# Fitting a nanobody to a Roadblock/LAMTOR2 domain

How does a binder grip a surface where greasy side chains lie right beside charged ones? That was the problem posed by this Roadblock/LAMTOR2 domain-containing protein from Trichoplax, whose site mixed hydrophobic helix faces with glutamate, lysine and polar loops. Every structure and binding effect here was computed, so however reasonable they seem, none was measured.

The target: MNDYDNEVSSPCMLKTKVLHEILNEAHSSDIVGIVLMTLEGSLVAYTNRNTDEDSTSSAAIASNIWSSYVHLGQMVLYSDDLDMIMIDGKDGQVVISNAANMLLCIFAKPSAAMGLIKAKAQILCRHLDKPLRSLKQQG

The starting nanobody: QVQLVESGGGLVQVGGSLRLSCVVSGSLFSLDEVGWYRQAPGKRREMVADINILDTTTYAGSVKGRFTISRDNAKKTSYLQMNNVKPEDTGVYYCRLDSLPDYWGQGTQVTVSS

A model of the two together, with the target as the first chain:
């Protein structure tokens, strides 16, 4: 039996679990959920406090919002450099950020300080950079 | 397996100074708001100082101007500098990470003597 083959086939699944663990460490009392997705809206990871169905719906919605703003920026500013979307609604707050060409989405309570949620998204993107780049190289 | 270990407690004379440390392991730390709390004999645990991930600090009125909270993310450590201590500062001091669930240290005793 070749241990080399087992090591190659295992790392992708372990790295997905690492993504879930990183997201869970960012969770706090002001956060409703955290979702990571592809630019196309495919779910990659989410916090323990989300269901698969809720997270899949959130991923699809966030990717559509992101795409709409990218197209708007291209039409108005001839720019592709969207960094972050912040939505402050009466029922909650949403931050969508680019993380290694994937999307990180944080849902927060209406009482949350938007500046702190933004900072958390930025710090979280930094922690996700290596794991996400490693996952893309394998896939 | 997040663990918080407080140190630096002990006996200090009124008007003196003491620095408490809280070393955190098993957490990214930079994503955590850190708080210091204290519990005097026969009293409820009360907030003393808090520092968020942007280094914004908040203090209980009874310690403002005398205590300073800080953090060092590279060392995963929070500090509580206690200056001009008073007898009412006597108690067990705990550090806390704001998460779900909250994580707490075991506490370190501070005793202010005249």
């Amino acid at each position: 039996m070749n241990d080399y083959d087992n090591e190659v086939s295992s790392p992708c699944m372990l790295k997905t679990k690492v993504l879930h663990e990183i997201l869970n460490e960012a969770h706090s009392s002001d956060i409703v959920g955290i979702v990571l997705m592809t630019l196309e809206g495919s779910l990659v990871a989410y916090t323990n406090r989300n269901t698969d169905e809720d997270s899949t719906s959130s991923a699809a919605i966030a990717s559509n919002i992101w795409s709409s703003y990218v197209h708007l920026g291209q039409m108005v500013l001839y720019s592709d450099d969207l960094d972050m979307i912040m939505i402050d609604g009466k029922d909650g707050q949403v931050v969508i950020s680019n993380a290694a060409n994937m999307l990180l989405c944080i849902f927060a309570k209406p009482s949350a300080a938007m500046g702190l949620i933004k900072a958390k998204a930025q710090i979280l993107c930094r922690h996700l950079d290596k794991p996400l780049r490693s996952l893309k190289q394998q896939g | 397996q997040v663990q918080l270990v407080e140190s630096g407690g002990g006996l200090v004379q009124v008007g003196g100074s003491l620095r408490l440390s809280c070393v955190v392991s098993g957490s990214l730390f930079s994503l955590d708001e850190v708080g210091w709390y204290r519990q005097a004999p026969g009293k409820r645990r009360e907030m003393v100082a808090d520092i968020n991930i942007l280094d914004t600090t908040t203090y209980a009125g009874s310690v403002k101007g005398r205590f300073t909270i800080s953090r060092d993310n590279a060392k995963k450590t929070s500090y509580l500098q206690m200056n001009n201590v008073k007898p009412e500062d006597t108690g067990v001091y705990y550090c806390r990470l704001d998460s779900l669930p909250d994580y707490w240290g075991q506490g370190t005793q501070v005793t202010v003597s005249s």

Numbering runs sequentially along each chain, without an antibody scheme. Substitutions were always in the binder, and each trial was compared with the parent, the best design up to then.

## Trial 1: S30->Y/L31->F

Predicted affinity was lower with these CDR1 aromatics. In the parent, S30 hydrogen-bonded to target H127, and L31 lay against target A26, I123 and L124. The variant could not be placed reliably; perhaps the rings needed more room than there was.

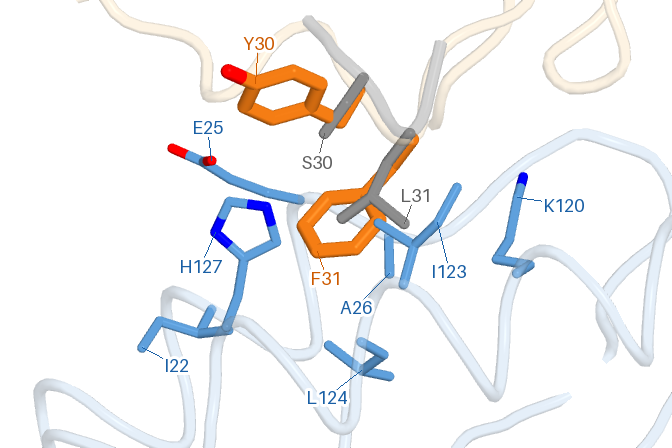
Binder S30->Y/L31->F near target E25, I123 and H127, with old side chains gray, new ones orange and target residues blue. Each close-up shows one of several predicted models, with close polar atoms joined by dashes; the text goes by what most predictions agree on, which may be fewer bonds.

## Trial 2: L54->Y/S99->N/L100->Y

This combination was expected to hurt. L54 in CDR2 had rested on target L116 and A119. In CDR3, S99 had only grazed the target, while L100 met target S28 and R49. With no dependable model of the new complex, the cause stayed open.

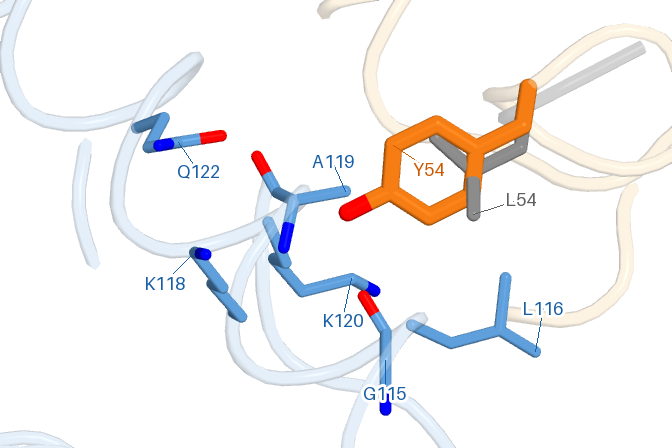
Binder L54->Y near target L116 and A119, with the variant overlaid on the parent's pose.

## Trial 3: L31->I/I53->F/L100->I

Predicted affinity rose, and this became the parent. I31 kept the leucine's packing and its backbone hydrogen bond to target K120, and also reached target E25. In CDR2, F53 added target L116 to its contacts with A119, K120 and I123. I100 left target S28 for N24 and H27, still touching R49 and now pairing backbones with N24. Any of these could have contributed.

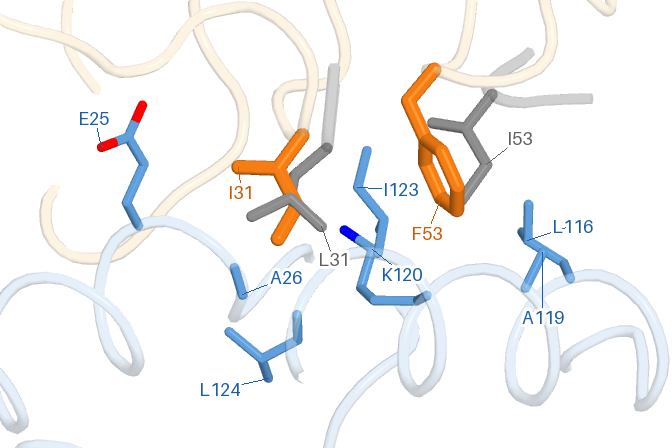
Binder L31->I/I53->F among target A26, L116, K120 and I123.

## Trial 4: F29->Y/D32->R

These CDR1 substitutions were expected to hurt badly. D32 had sat beside the like-charged target E25, and R32 turned that into a salt bridge. But Y29 lost the backbone hydrogen bond F29 had made to E25, and binder S30 let go of target H127. The charge pair apparently could not pay for a disturbed loop.

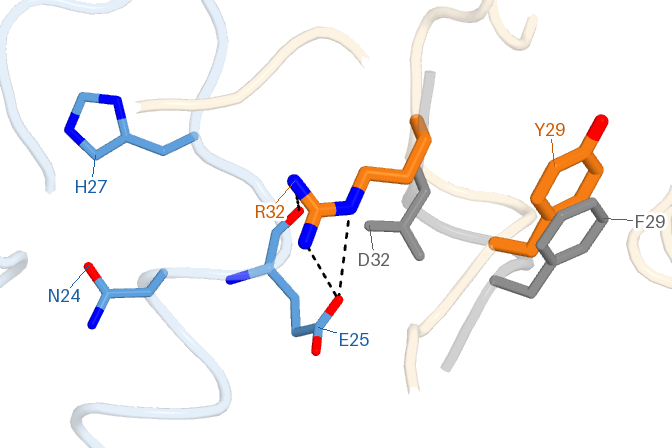
Binder F29->Y/D32->R beside target N24, E25 and H27.

## Trial 5: S27->E/L28->P

Predicted affinity fell sharply. Binder S27 had brushed target E25, while L28 bonded to it through the backbone and leaned on target H127. No reliable pose emerged. Glutamate may have repelled E25, and proline has no backbone NH to donate.

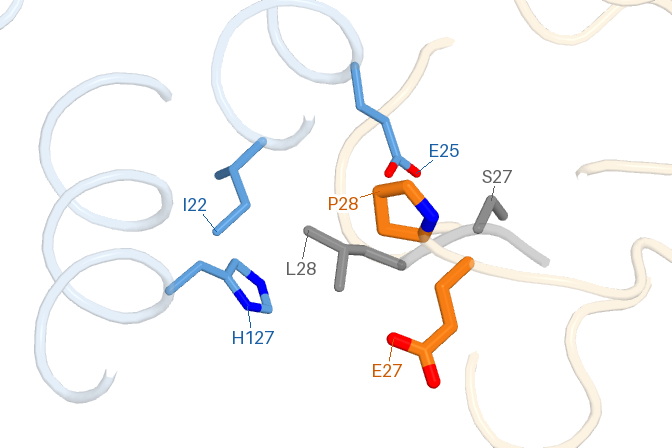
Binder S27->E/L28->P near target E25 and H127, with the variant overlaid on the parent's pose.

## Trial 6: L28->F/I31->L/F53->I

Here predicted affinity was lower. F28 gained target I22 but gave up the backbone bond to target E25. L31 traded E25 for target H127, while I53 touched the same residues as F53. Binder E33 also lost its salt bridge to target K120. A shifted CDR1 seemed the likelier explanation.

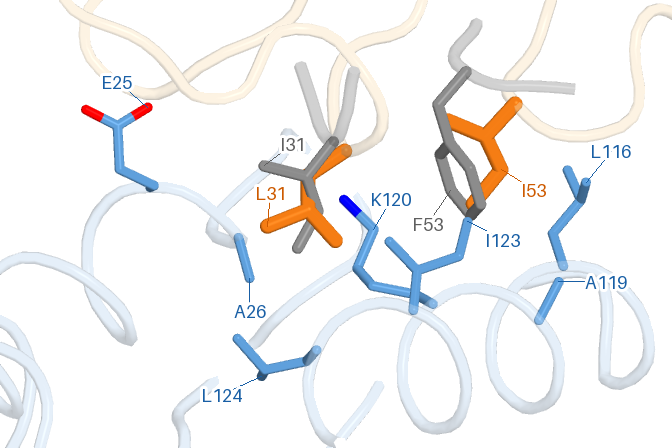
Binder I31->L/F53->I against target A26, L116, I123 and L124.

## Trial 7: F29->N/S30->A/D32->G

A large drop in predicted affinity followed, with no trustworthy pose. The parent's F29 and D32 had contacted target E25, and S30 had bonded to target H127. Alanine lacks that hydroxyl, and glycine may have loosened CDR1.

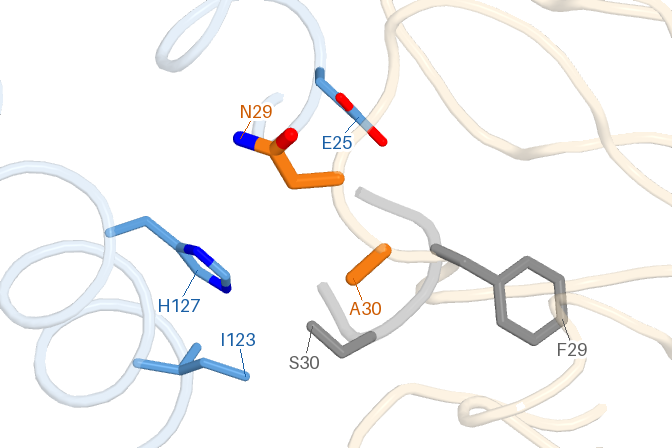
Binder F29->N/S30->A near target E25 and H127, with the variant overlaid on the parent's pose.

## Trial 8: I31->Y/I100->T

This pair was expected to hurt considerably. I31 had nestled against target A26, I123 and L124, and I100 against target N24, H27 and R49. The new binding position was uncertain, though a bulky ring at one spot and a small polar group at the other could each have spoiled the fit.

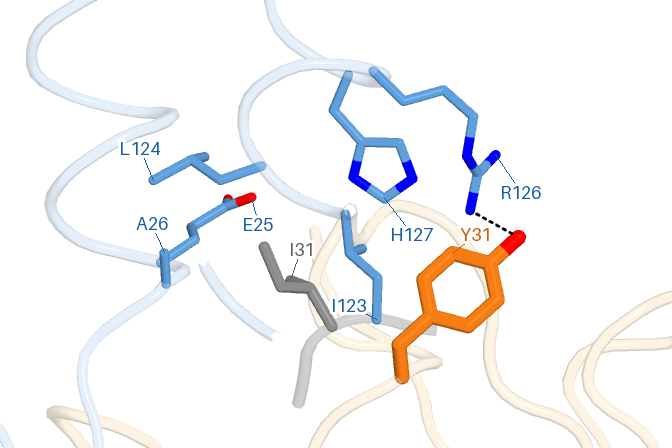
Binder I31->Y near target A26, I123 and L124.

## Trial 9: F53->I/I100->L

Predicted affinity was much higher, making this the new parent. I53 covered the same target residues as the phenylalanine. L100 kept the isoleucine's contacts, added target N48, and extended the backbone pairing from target N24 to H27. Leucine, branching farther from the backbone, may have let CDR3 settle closer, although the substitutions were not separated.

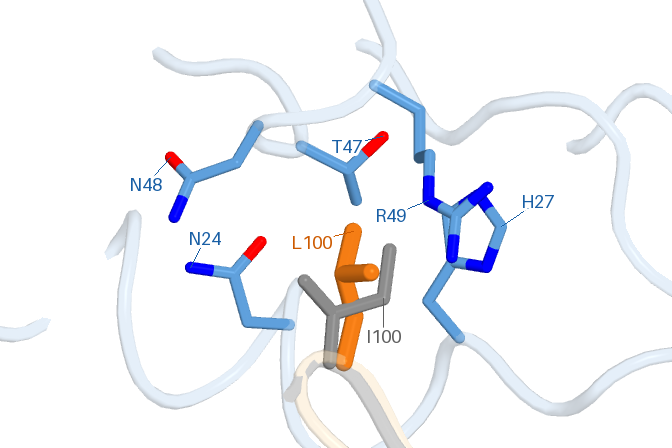
Binder I100->L beside target N24, H27, N48 and R49.

## Trial 10: S27->K/I53->W

Predicted affinity dropped steeply. K27 went beyond serine's glancing contact to bond with the backbone of target E25. W53 kept isoleucine's partners and bonded to the backbone of target L116. Yet binder F29 and I31 lost their contacts with E25, suggesting that the new bonds came at the expense of CDR1's seating.

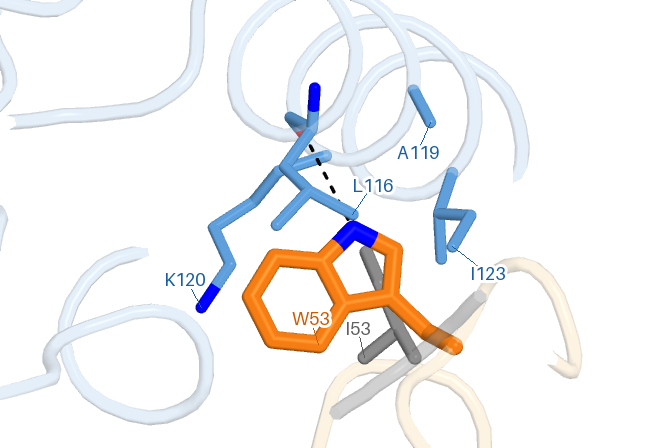
Binder I53->W against target L116, A119, K120 and I123.

## Trial 11: F29->I/E33->L

These CDR1 substitutions were expected to hurt. I29 kept the backbone bond to target E25 and gained packing on E25, A26 and H127, while binder L28 slipped off E25 and H127. Uncharged L33 could not replace the salt bridge to target K120, which plausibly added to the cost.

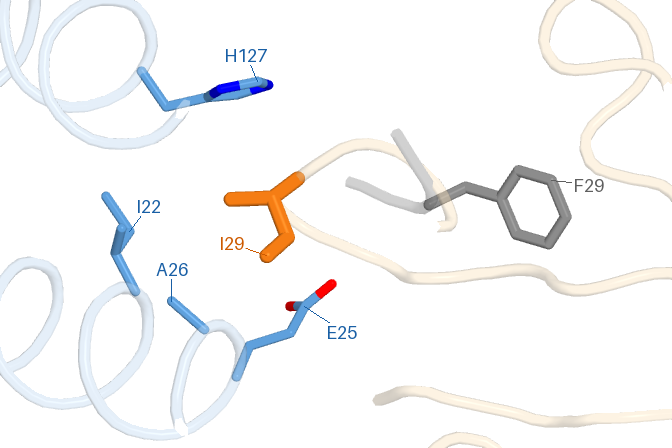
Binder F29->I near target E25, A26 and H127, with the parent overlaid on the new pose.

## Trial 12: D32->H/I53->W

The result was far lower predicted affinity. H32 removed the like-charge pairing with target E25, bonded to its backbone and touched target A26. W53 again bonded to target L116, and again binder F29 and I31 parted from E25. Tryptophan may have pushed the binder out of position, but it was never tested alone.

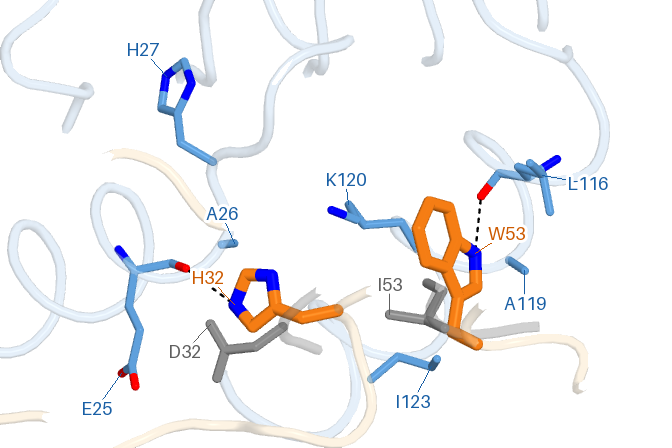
Binder D32->H/I53->W with target E25, A26, L116 and K120.

## Trial 13: I31->L/D102->S

Predicted affinity was much lower. L31 retained target A26, I123 and L124 but lost E25 and K120, and binder F29 lost its backbone bond. Position 102 made no lasting target contact as either residue. That pointed toward position 31, without excluding an indirect effect of S102.

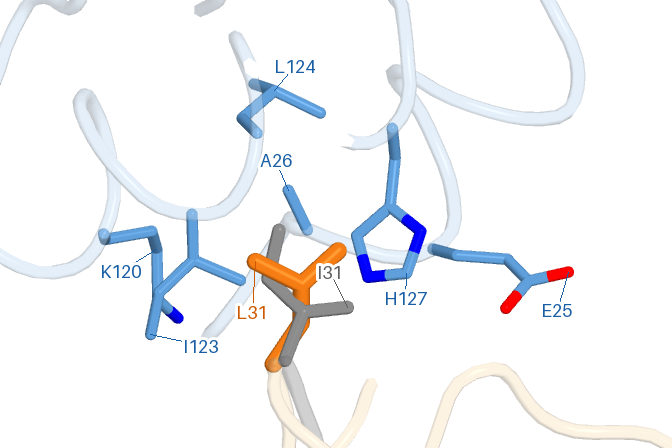
Binder I31->L among target E25, K120, I123 and L124.

## Trial 14: S27->T/S30->R/D98->S

Together these were expected to hurt greatly. T27 sat closer to target E25 than serine had, but R30 lost the hydrogen bond to target H127. In CDR3, D98 had bonded to target S29 and its backbone, whereas S98 merely skimmed that loop. Losing these polar anchors probably outweighed the gains.

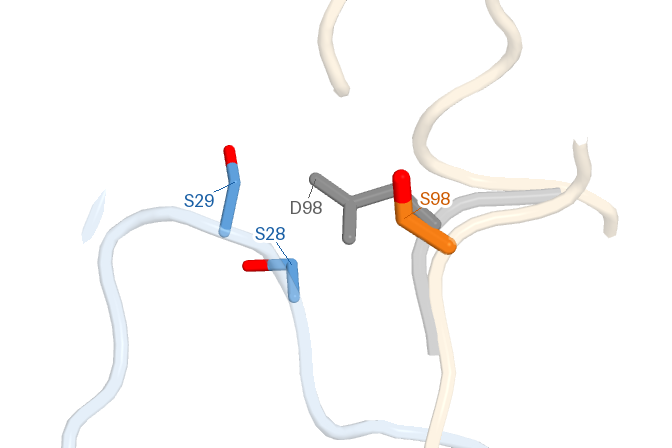
Binder D98->S beside target S28 and S29.

## Trial 15: D98->G/L100->E

Predicted affinity declined markedly. E100 formed a salt bridge with target R49 but lost leucine's contacts with target N24 and N48, and G98 gave up the bonds to target S29. The added charge pair seemed a poor exchange for that close fit.

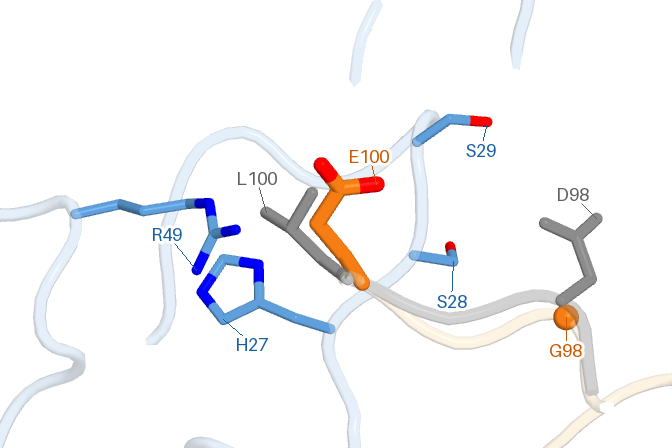
Binder D98->G/L100->E near target H27, S29 and R49, with the parent overlaid on the new pose.

## What the predictions favored

The best design came from trial 9: QVQLVESGGGLVQVGGSLRLSCVVSGSLFSIDEVGWYRQAPGKRREMVADINILDTTTYAGSVKGRFTISRDNAKKTSYLQMNNVKPEDTGVYYCRLDSLPDYWGQGTQVTVSS

Positions 53 and 100 had returned to their starting residues, leaving L31->I as the only difference. That substitution alone therefore accounted for a much higher predicted affinity than at the start, although the modelled interface was only moderately confident.

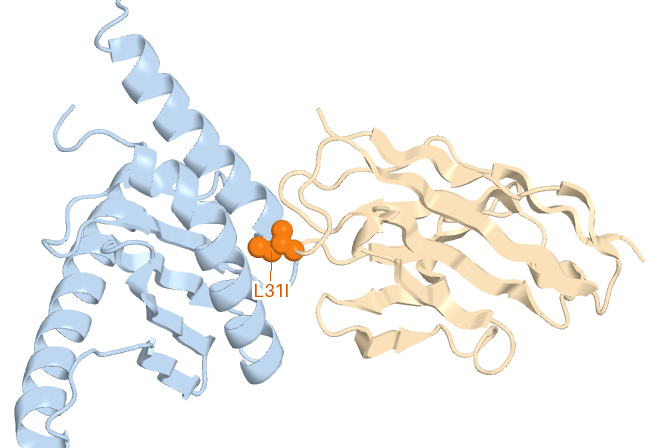
The final complex, target pale blue and binder pale orange, with the changed side chain, binder I31, as orange spheres.

The predictions favored isoleucine at binder position 31, between target E25, A26, K120, I123 and L124. They retained aliphatic I53 and L54 over target L116 and A119, and L100 along the target's N24, H27, N48 and R49. Polar anchors surrounded this packing: the binder's L28 and F29 backbones on target E25, S30 on H127, E33 on K120, and D98 on S29.

They disfavored variants with aromatics at 31, tryptophan at 53, or new salt bridges accompanied by lost hydrogen bonds. Since those substitutions came in groups, these cautions remained inferences.